Client: What surface does my minibinder cover on this YopX protein domain-containing protein from Bacillales?

Target: MQEIKFRGKSLLNNKWYEGDFITDVREYERTCDKAYILPRWDKLNVPIQVDPNTVSQFTGQKDKVNHEIYLNDIAKREFDIWKTDYDNDGSPLGDELIEEGYFVGVVSQTPSGMYVLNKCRKYDIEGNLLKKCSGVKLFAHRCEVIGNIYENPELLEGVNVG

Starting binder: QNALGFTKEEGEIIEEALQMRVLQLYDRVEELEENGKSAADKAELKRVNKILEIAKRLYLMQYKAN

Here is the predicted structure of the unmutated complex.
Amino acid sequence: MQEIKFRGKSLLNNKWYEGDFITDVREYERTCDKAYILPRWDKLNVPIQVDPNTVSQFTGQKDKVNHEIYLNDIAKREFDIWKTDYDNDGSPLGDELIEEGYFVGVVSQTPSGMYVLNKCRKYDIEGNLLKKCSGVKLFAHRCEVIGNIYENPELLEGVNVG
Amino acid sequence: QNALGFTKEEGEIIEEALQMRVLQLYDRVEELEENGKSAADKAELKRVNKILEIAKRLYLMQYKAN
């Protein structure tokens, strides 16, 4: 069963907190002045005020090193493309690696609810930029979270892609 | 006005002060859970948790007014 939780950044100490998302919604035009994260720590359940612009939902998925993947994370997703060679009687001879590299992009969700990487840069294994793209399937077990758009905007410009 | 009779501006100042204190106490809990395994550290953690419980009640009285 997929876990529903959020994270947000406190402007008071610049730390990130995760848990339930709570808003102070006013009736008149439904304005939301303040945002809070309610941590799911045992008995110490005091709402923490966070910057509403940083609130991001957990995707329910973990990356290849078991870190939780949130919307607006920046992820590096590896890919490889293989071709199976066959002999004249149709028996497989083996596999040949055709292309290998990685994408760097922003974890996003389509209107249909599918998780993708957007604002992507596609690289070969030597780190050469091949193209820019979007809508790359998340494929979480081949991903590594390397930052997020709030703390690491430079990662989307090719800086510090390591 | 909030449930304690403060203006909106006064309530916001009070909420910021409570938020800062709560963040300090959460940092203290993290320190004790990471580093403190002695009986004294466990007693200190229990005391800090009690303070956080009191802070929670004050925060909710300030915030959950109608």
């Amino acid at each position: 069963m997929q876990e529903i939780k959020f994270r947000g950044k406190s402007l008071l100490n610049n730390k990130w907190y995760e848990g339930d998302f709570i808003t102070d919604v006013r009736e008149y035009e439904r304005t939301c002045d303040k945002a809070y994260i309610l941590p799911r720590w045992d008995k110490l359940n005091v709402p923490i005020q966070v910057d509403p612009n940083t609130v991001s939902q957990f995707t329910g998925q973990k990356d290849k090193v078991n870190h939780e993947i949130y919307l607006n994370d920046i992820a590096k997703r590896e890919f490889d493309i293989w071709k199976t060679d066959y002999d004249n009687d149709g028996s497989p001879l083996g596999d040949e690696l055709i292309e290998e590299g990685y994408f760097v992009g922003v974890v996003s969700q389509t209107p249909s609810g599918m998780y993708v990487l957007n604002k992507c840069r596609k690289y070969d294994i030597e780190g050469n930029l091949l193209k820019k793209c979007s809508g790359v399937k998340l494929f979480a077990h081949r991903c590594e979270v390397i930052g997020n758009i709030y703390e690491n905007p430079e990662l989307l410009e090719g800086v510090n892609v390591g | 006005q909030n449930a304690l009779g403060f203006t909106k501006e006064e309530g916001e100042i009070i909420e910021e002060a409570l938020q800062m204190r709560v963040l300090q106490l959460y940092d203290r809990v993290e320190e004790l859970e990471e580093n403190g395994k002695s009986a004294a550290d466990k007693a200190e953690l229990k005391r800090v948790n009690k303070i956080l419980e009191i802070a929670k009640r004050l925060y909710l009285m300030q915030y959950k007014a109608n």

Consultant: A patch of strands and loops. The binder's first helix lies across target Leu12, Tyr17 and Ile48, flanked by target Lys15 and Lys34, while its second helix meets target Val46 and Pro47. All structures and binding effects here are computed predictions, not laboratory measurements.

Client: What do the binder edits Y26V, D27E and Y59W do?

Consultant: Affinity is expected to stay about level, so the start remains the working design. Binder Val26 still touches target Trp41 and Leu44 but loses tyrosine's contact with Ile48 and hydrogen bond to the Val46 backbone. Binder Glu27 preserves the salt bridge to target Lys15, and binder Trp59 trades target Val46 for Tyr36.

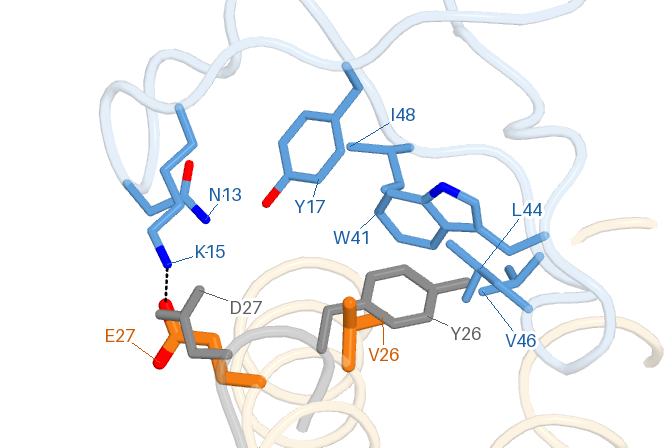
Y26V and D27E near target Lys15, Trp41 and Leu44, with old side chains gray, new ones orange and target residues blue. Each close-up shows one of several predicted models, with close polar atoms joined by dashes; the description keeps to bonds found in a majority of the models.

Client: And E12A, Y26F and L52F?

Consultant: They are expected to reduce affinity. No reliable binding pose emerges, so new contacts are unknown. Binder Phe26 lacks the hydroxyl that probably bonds to target Val46, though the previous variant tolerates losing that bond.

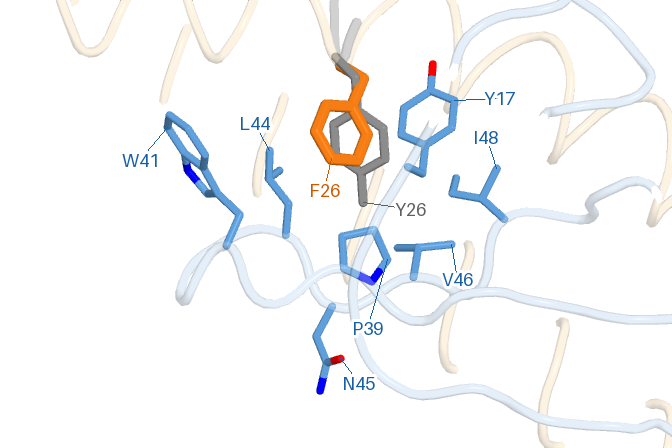
Y26F near target Trp41, Leu44 and Val46.

Client: What about M20I with K56Y?

Consultant: Little change in affinity is expected, and neither edit stays. Binder Ile20 rests on target Leu12 as methionine does, suggesting either hydrophobic side chain serves. Binder Tyr56 keeps target Val46 and exchanges Asn45 for Leu44.

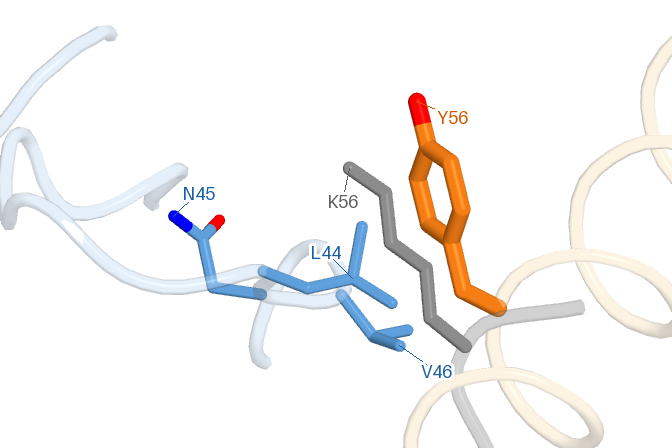
K56Y beside target Leu44, Asn45 and Val46.

Client: How do D27Q, E30N and K56D fare?

Consultant: This variant is expected to reduce affinity sharply and has no dependable pose. Neutral binder Gln27 cannot form the salt bridge to target Lys15, and binder Asp56 puts a short acid where lysine lay against target Val46. Either could matter; binder Glu30 has no stable contact to lose.

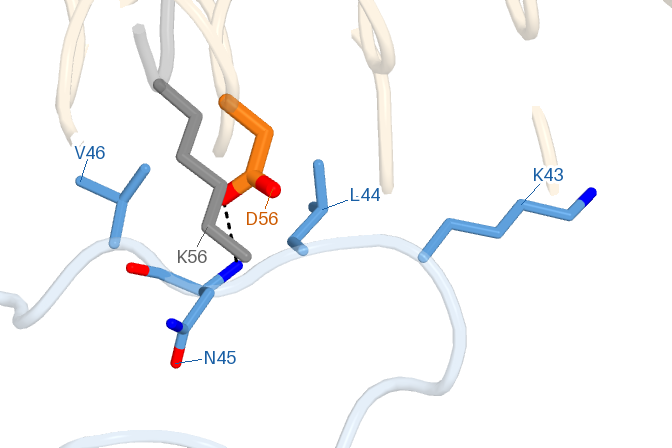
K56D near target Asn45 and Val46.

Client: Suppose I combine L23F and L52F?

Consultant: Expect reduced affinity, with the binder's placement uncertain. Binder Leu23 nestles among target Leu12, Asn13, Tyr17 and Ile48, where a ring may be too bulky.

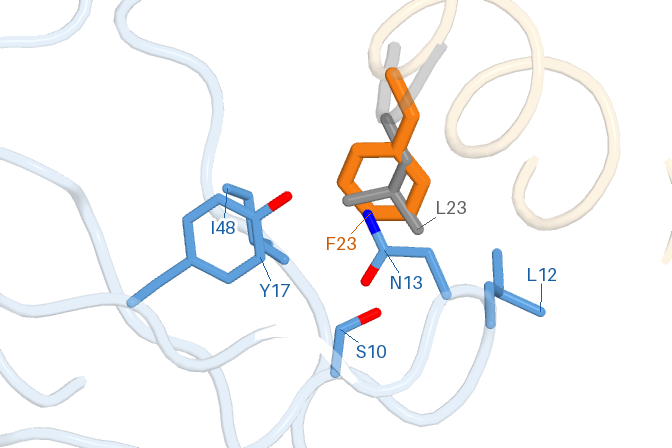
L23F among target Leu12, Asn13, Tyr17 and Ile48.

Client: And L23I with L52I?

Consultant: These too are expected to reduce affinity, again without a clear pose. Isoleucine matches leucine's size but branches nearer the backbone, so shape may matter at binder position 23. Binder Leu52, which only grazes target Leu44 and Val46, also changes, so the cause is unsettled.

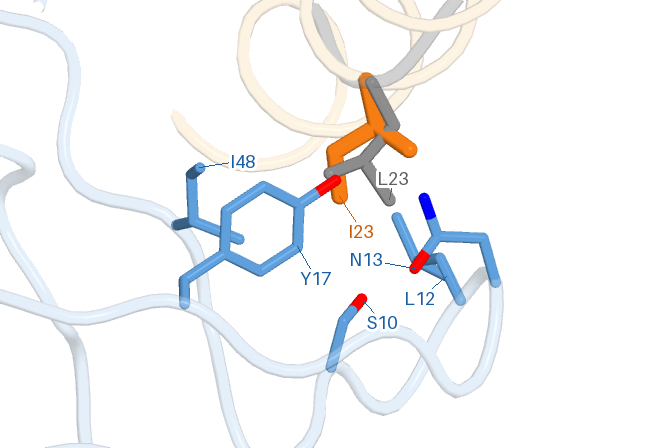
L23I near target Leu12, Tyr17 and Ile48.

Client: What happens with Q1E, L52F and K64F?

Consultant: They are expected to enhance affinity, and this becomes the working design. Binder Phe52 now lies firmly against target Leu44 and Val46, and the pose shifts, moving binder Tyr59 from target Val46 to Tyr36. Binder Glu1 and Phe64 make no lasting contact. The larger ring plausibly fills a hydrophobic gap, although no variant tests it alone.

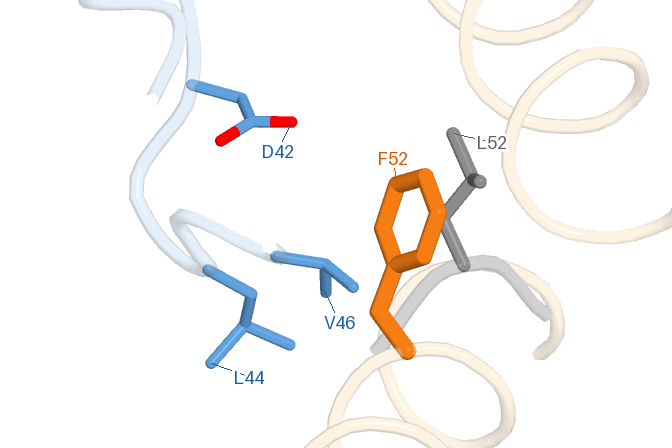
L52F beside target Leu44 and Val46.

Client: From there, what of Q19D, Y26I and V29L?

Consultant: A large reduction in affinity is expected, with no trustworthy pose. Binder Gln19 hydrogen-bonds to the backbone of target Pro47 and Gln49, which the shorter aspartate may not reach. Binder Ile26 gives up the aromatic ring lying on target Trp41, Asp42 and Ile48.

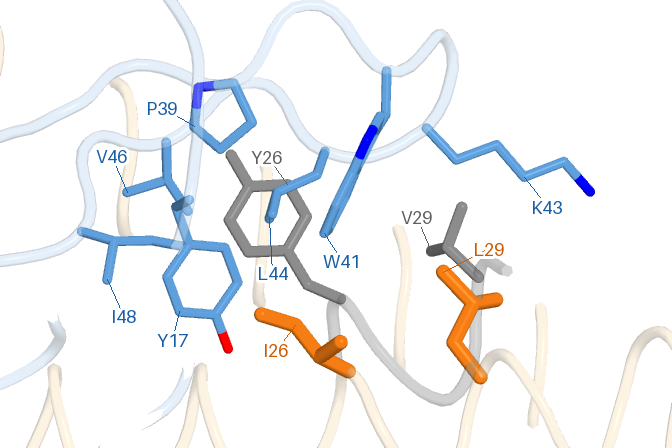
Y26I and V29L near target Trp41, Lys43 and Ile48.

Client: How about K56L and F64V?

Consultant: The pair is expected to reduce affinity. Binder Leu56 brushes target Asn45 and Val46 much as lysine does, plus Pro47, while binder position 64 stays free of steady contact. The contacts don't explain the loss.

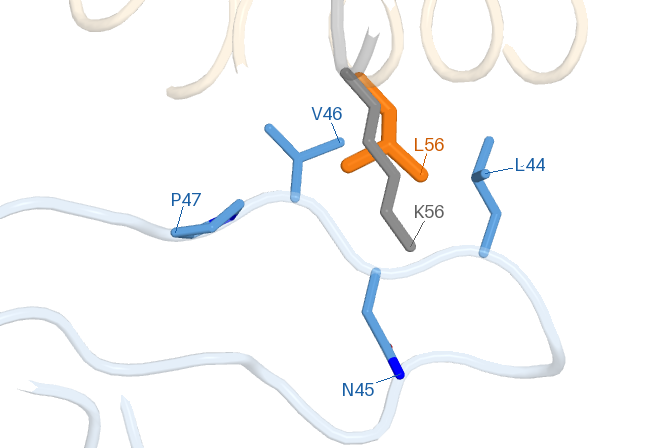
K56L near target Asn45, Val46 and Pro47.

Client: And Y26L with A65E?

Consultant: Reduced affinity is expected, and the pose is unresolved. Binder Ala65 has no regular target partner, so suspicion falls on binder Leu26, which lacks tyrosine's ring and hydroxyl. Valine is tolerated there in another combination, however.

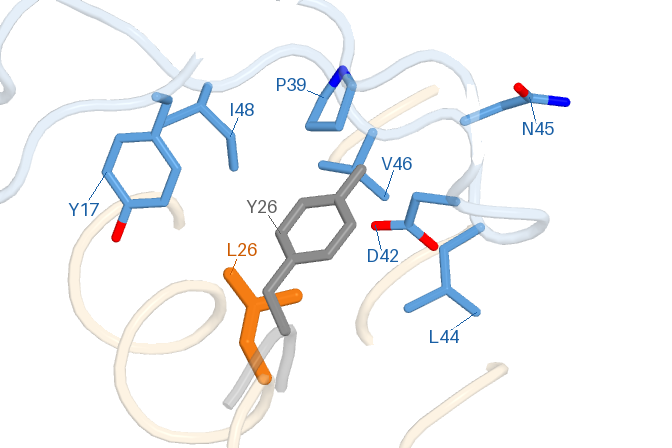
Y26L near target Asp42, Val46 and Ile48.

Client: What do E15D and N49G give?

Consultant: They are expected to reduce affinity, leaving no credible pose. Binder Asp15 may be too short for glutamate's salt bridge to target Lys34 and hydrogen bond to Tyr36. Binder Gly49 removes a side chain touching target Leu44 and could loosen the helix.

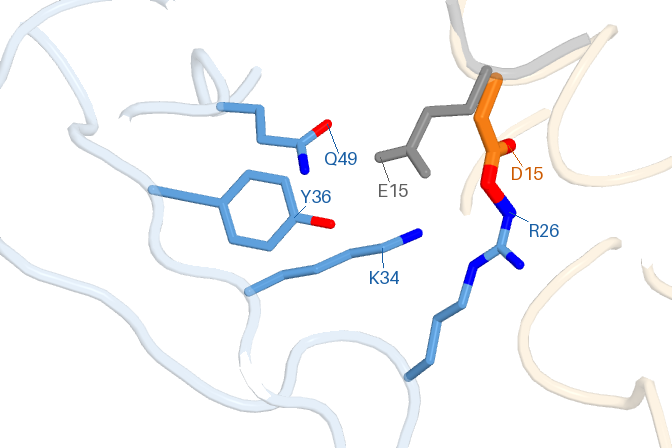
E15D near target Lys34 and Tyr36.

Client: What about E12W, Q19M and M20S?

Consultant: The expected reduction in affinity is steep, and the binder finds no convincing placement. Binder Met19 cannot reproduce glutamine's hydrogen bonds to the target backbone, and small, polar binder Ser20 would cover target Leu12 poorly. Binder Trp12 also removes an acid near target Lys34.

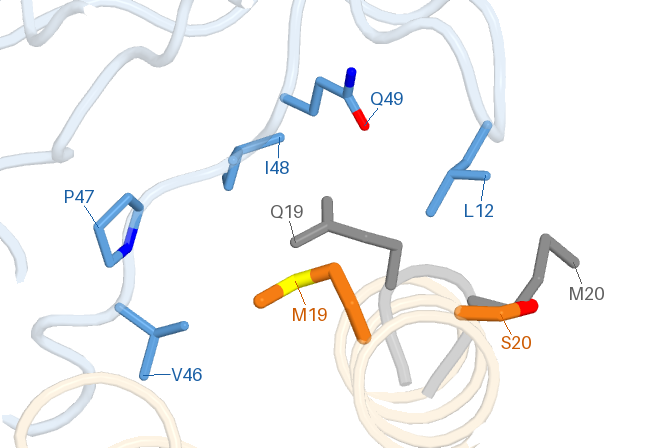
Q19M and M20S near target Leu12, Pro47 and Gln49.

Client: And E15N, E16M and F64E?

Consultant: Together they are expected to reduce affinity greatly, with no reliable pose. Binder Asn15 lacks the charge to pair with target Lys34, a plausible cause. Binder Met16 replaces a glutamate resting on target Leu12, with unknown effect.

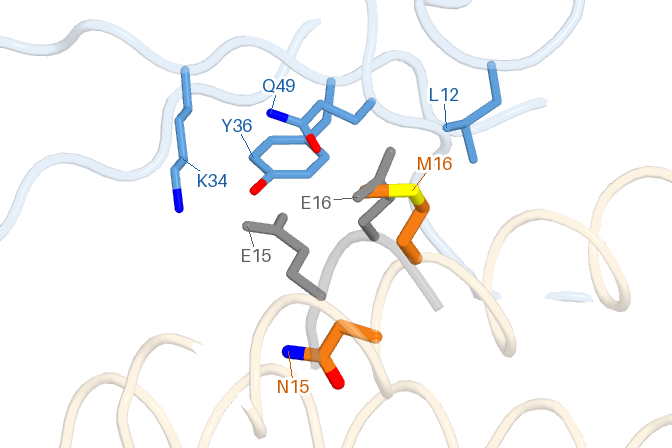
E15N and E16M near target Leu12, Lys34 and Tyr36.

Client: How does the variant with M20V, L23F and N66F compare?

Consultant: It is expected to reduce affinity, and its pose is uncertain. Binder Phe23 may again crowd the site by target Tyr17 and Ile48, while binder Val20 has less reach toward target Leu12.

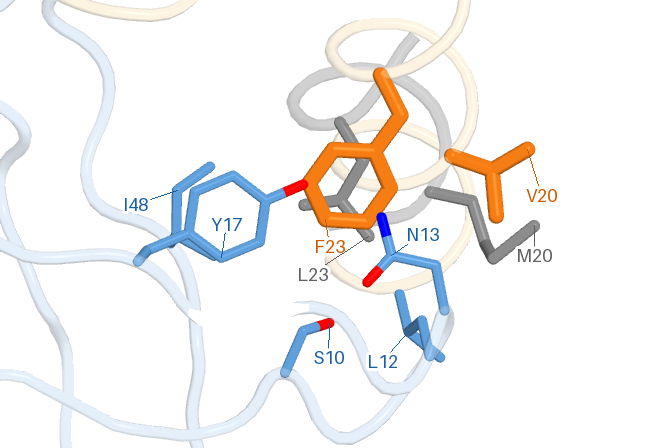
L23F and M20V near target Leu12, Tyr17 and Ile48.

Client: What do E12D and Q19E do?

Consultant: They are expected to enhance affinity greatly, and both enter the working design. Binder Asp12 forms salt bridges with target Arg26 and Lys34, where glutamate only skimmed Lys34. Binder Glu19 loses the hydrogen bond to target Pro47, keeps that to the Gln49 backbone and gains contact with Leu12. The pose shifts, and binder Tyr26 now hydrogen-bonds to target Asp42 instead of Val46. Better charge pairing may explain the gain, but the edits share the credit.

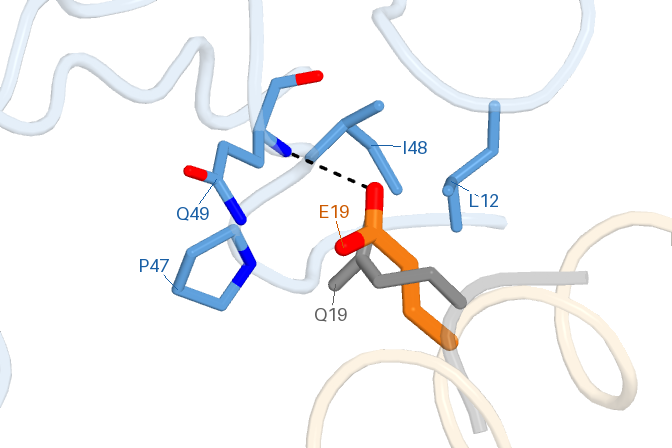
Q19E near target Leu12, Ile48 and Gln49.

Client: And then E15M, E19F and Y26H?

Consultant: Affinity is expected to be much reduced, with no dependable pose. Binder Met15 forfeits salt bridges to target Arg26 and Lys34, and binder Phe19 cannot hydrogen-bond to target Gln49 through its side chain. Binder His26 may fall short of target Asp42.

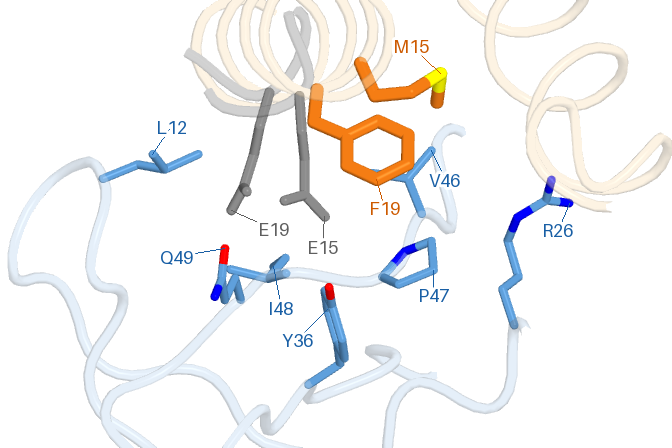
E19F and E15M near target Arg26, Tyr36 and Gln49.

Client: What about E1D, F52Y and Y59A?

Consultant: These are expected to reduce affinity severely, and no pose is clear. Binder Ala59 removes a ring that covers target Val46 and Pro47 and hydrogen-bonds to the Pro47 backbone. Binder Tyr52 adds a hydroxyl near target Lys43 and Leu44, which may also fit poorly.

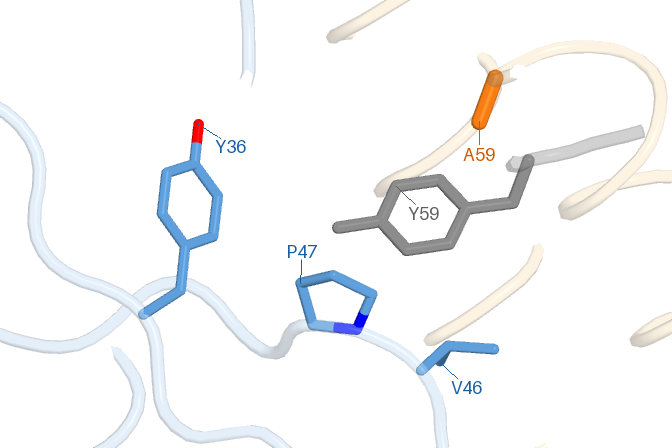
Y59A, laid onto the working design's pose, near target Val46 and Pro47.

Client: And E30I with Q62M?

Consultant: This pair is expected to enhance affinity and is kept. Neither new side chain holds a steady contact, but binder Ile30 removes an acid close to target Asp42, probably easing repulsion. Binder Met62 gives up glutamine's faint touch on target Arg26. Elsewhere, binder Lys8 gains a salt bridge to target Glu29, while binder Glu15 loses its bridge to target Lys34.

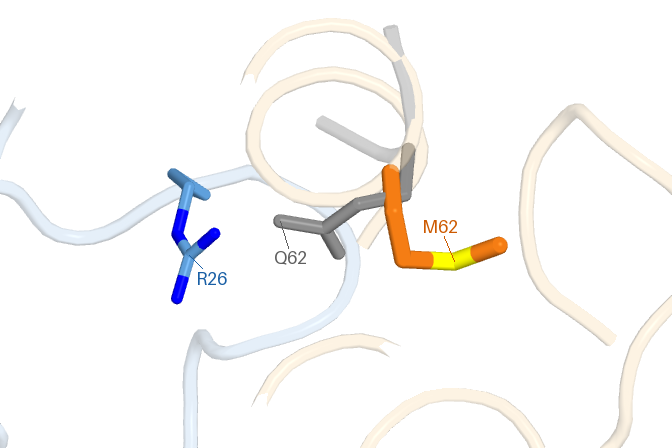
Q62M near target Arg26.

Client: Which design is best overall?

Consultant: That one, which is expected to enhance affinity greatly over the start. It carries Q1E, E12D, Q19E, E30I, L52F, Q62M and K64F.

Final binder: ENALGFTKEEGDIIEEALEMRVLQLYDRVIELEENGKSAADKAELKRVNKIFEIAKRLYLMMYFAN

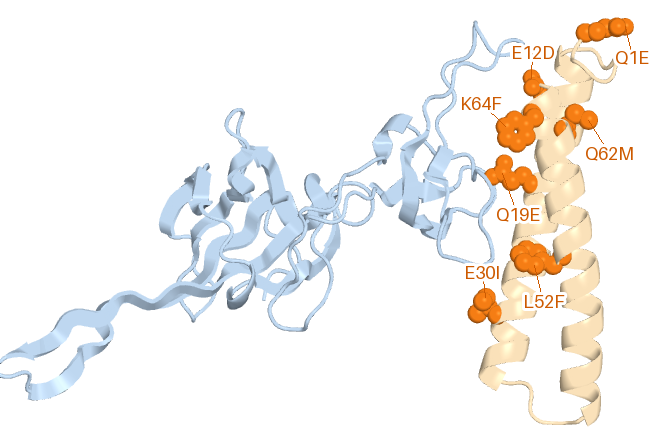
The final complex, target pale blue and binder pale orange, with side chains that differ from the start as orange spheres.

Client: So what does this target want?

Consultant: The predictions favor a hydrophobic center edged with matched charges. The center uses binder Leu23 against target Tyr17, Leu44 and Ile48, methionine or isoleucine at binder position 20 on target Leu12, and binder Phe52 against target Lys43 and Leu44. Binder Tyr26 and Tyr59 combine packing with hydrogen bonds to target Asp42 and the Pro47 backbone, respectively, and binder Glu19 reaches the target Gln49 backbone. Around them, binder Asp12, Glu15 and Asp27 pair with target Lys34, Arg26 and Lys15.

Because the edits come in groups, the cautions are inferences. The predictions lean against a ring or isoleucine at binder position 23, shorter or uncharged residues at 15, aspartate or nonpolar residues at 19, alanine at 59, and an acid at 30 next to target Asp42.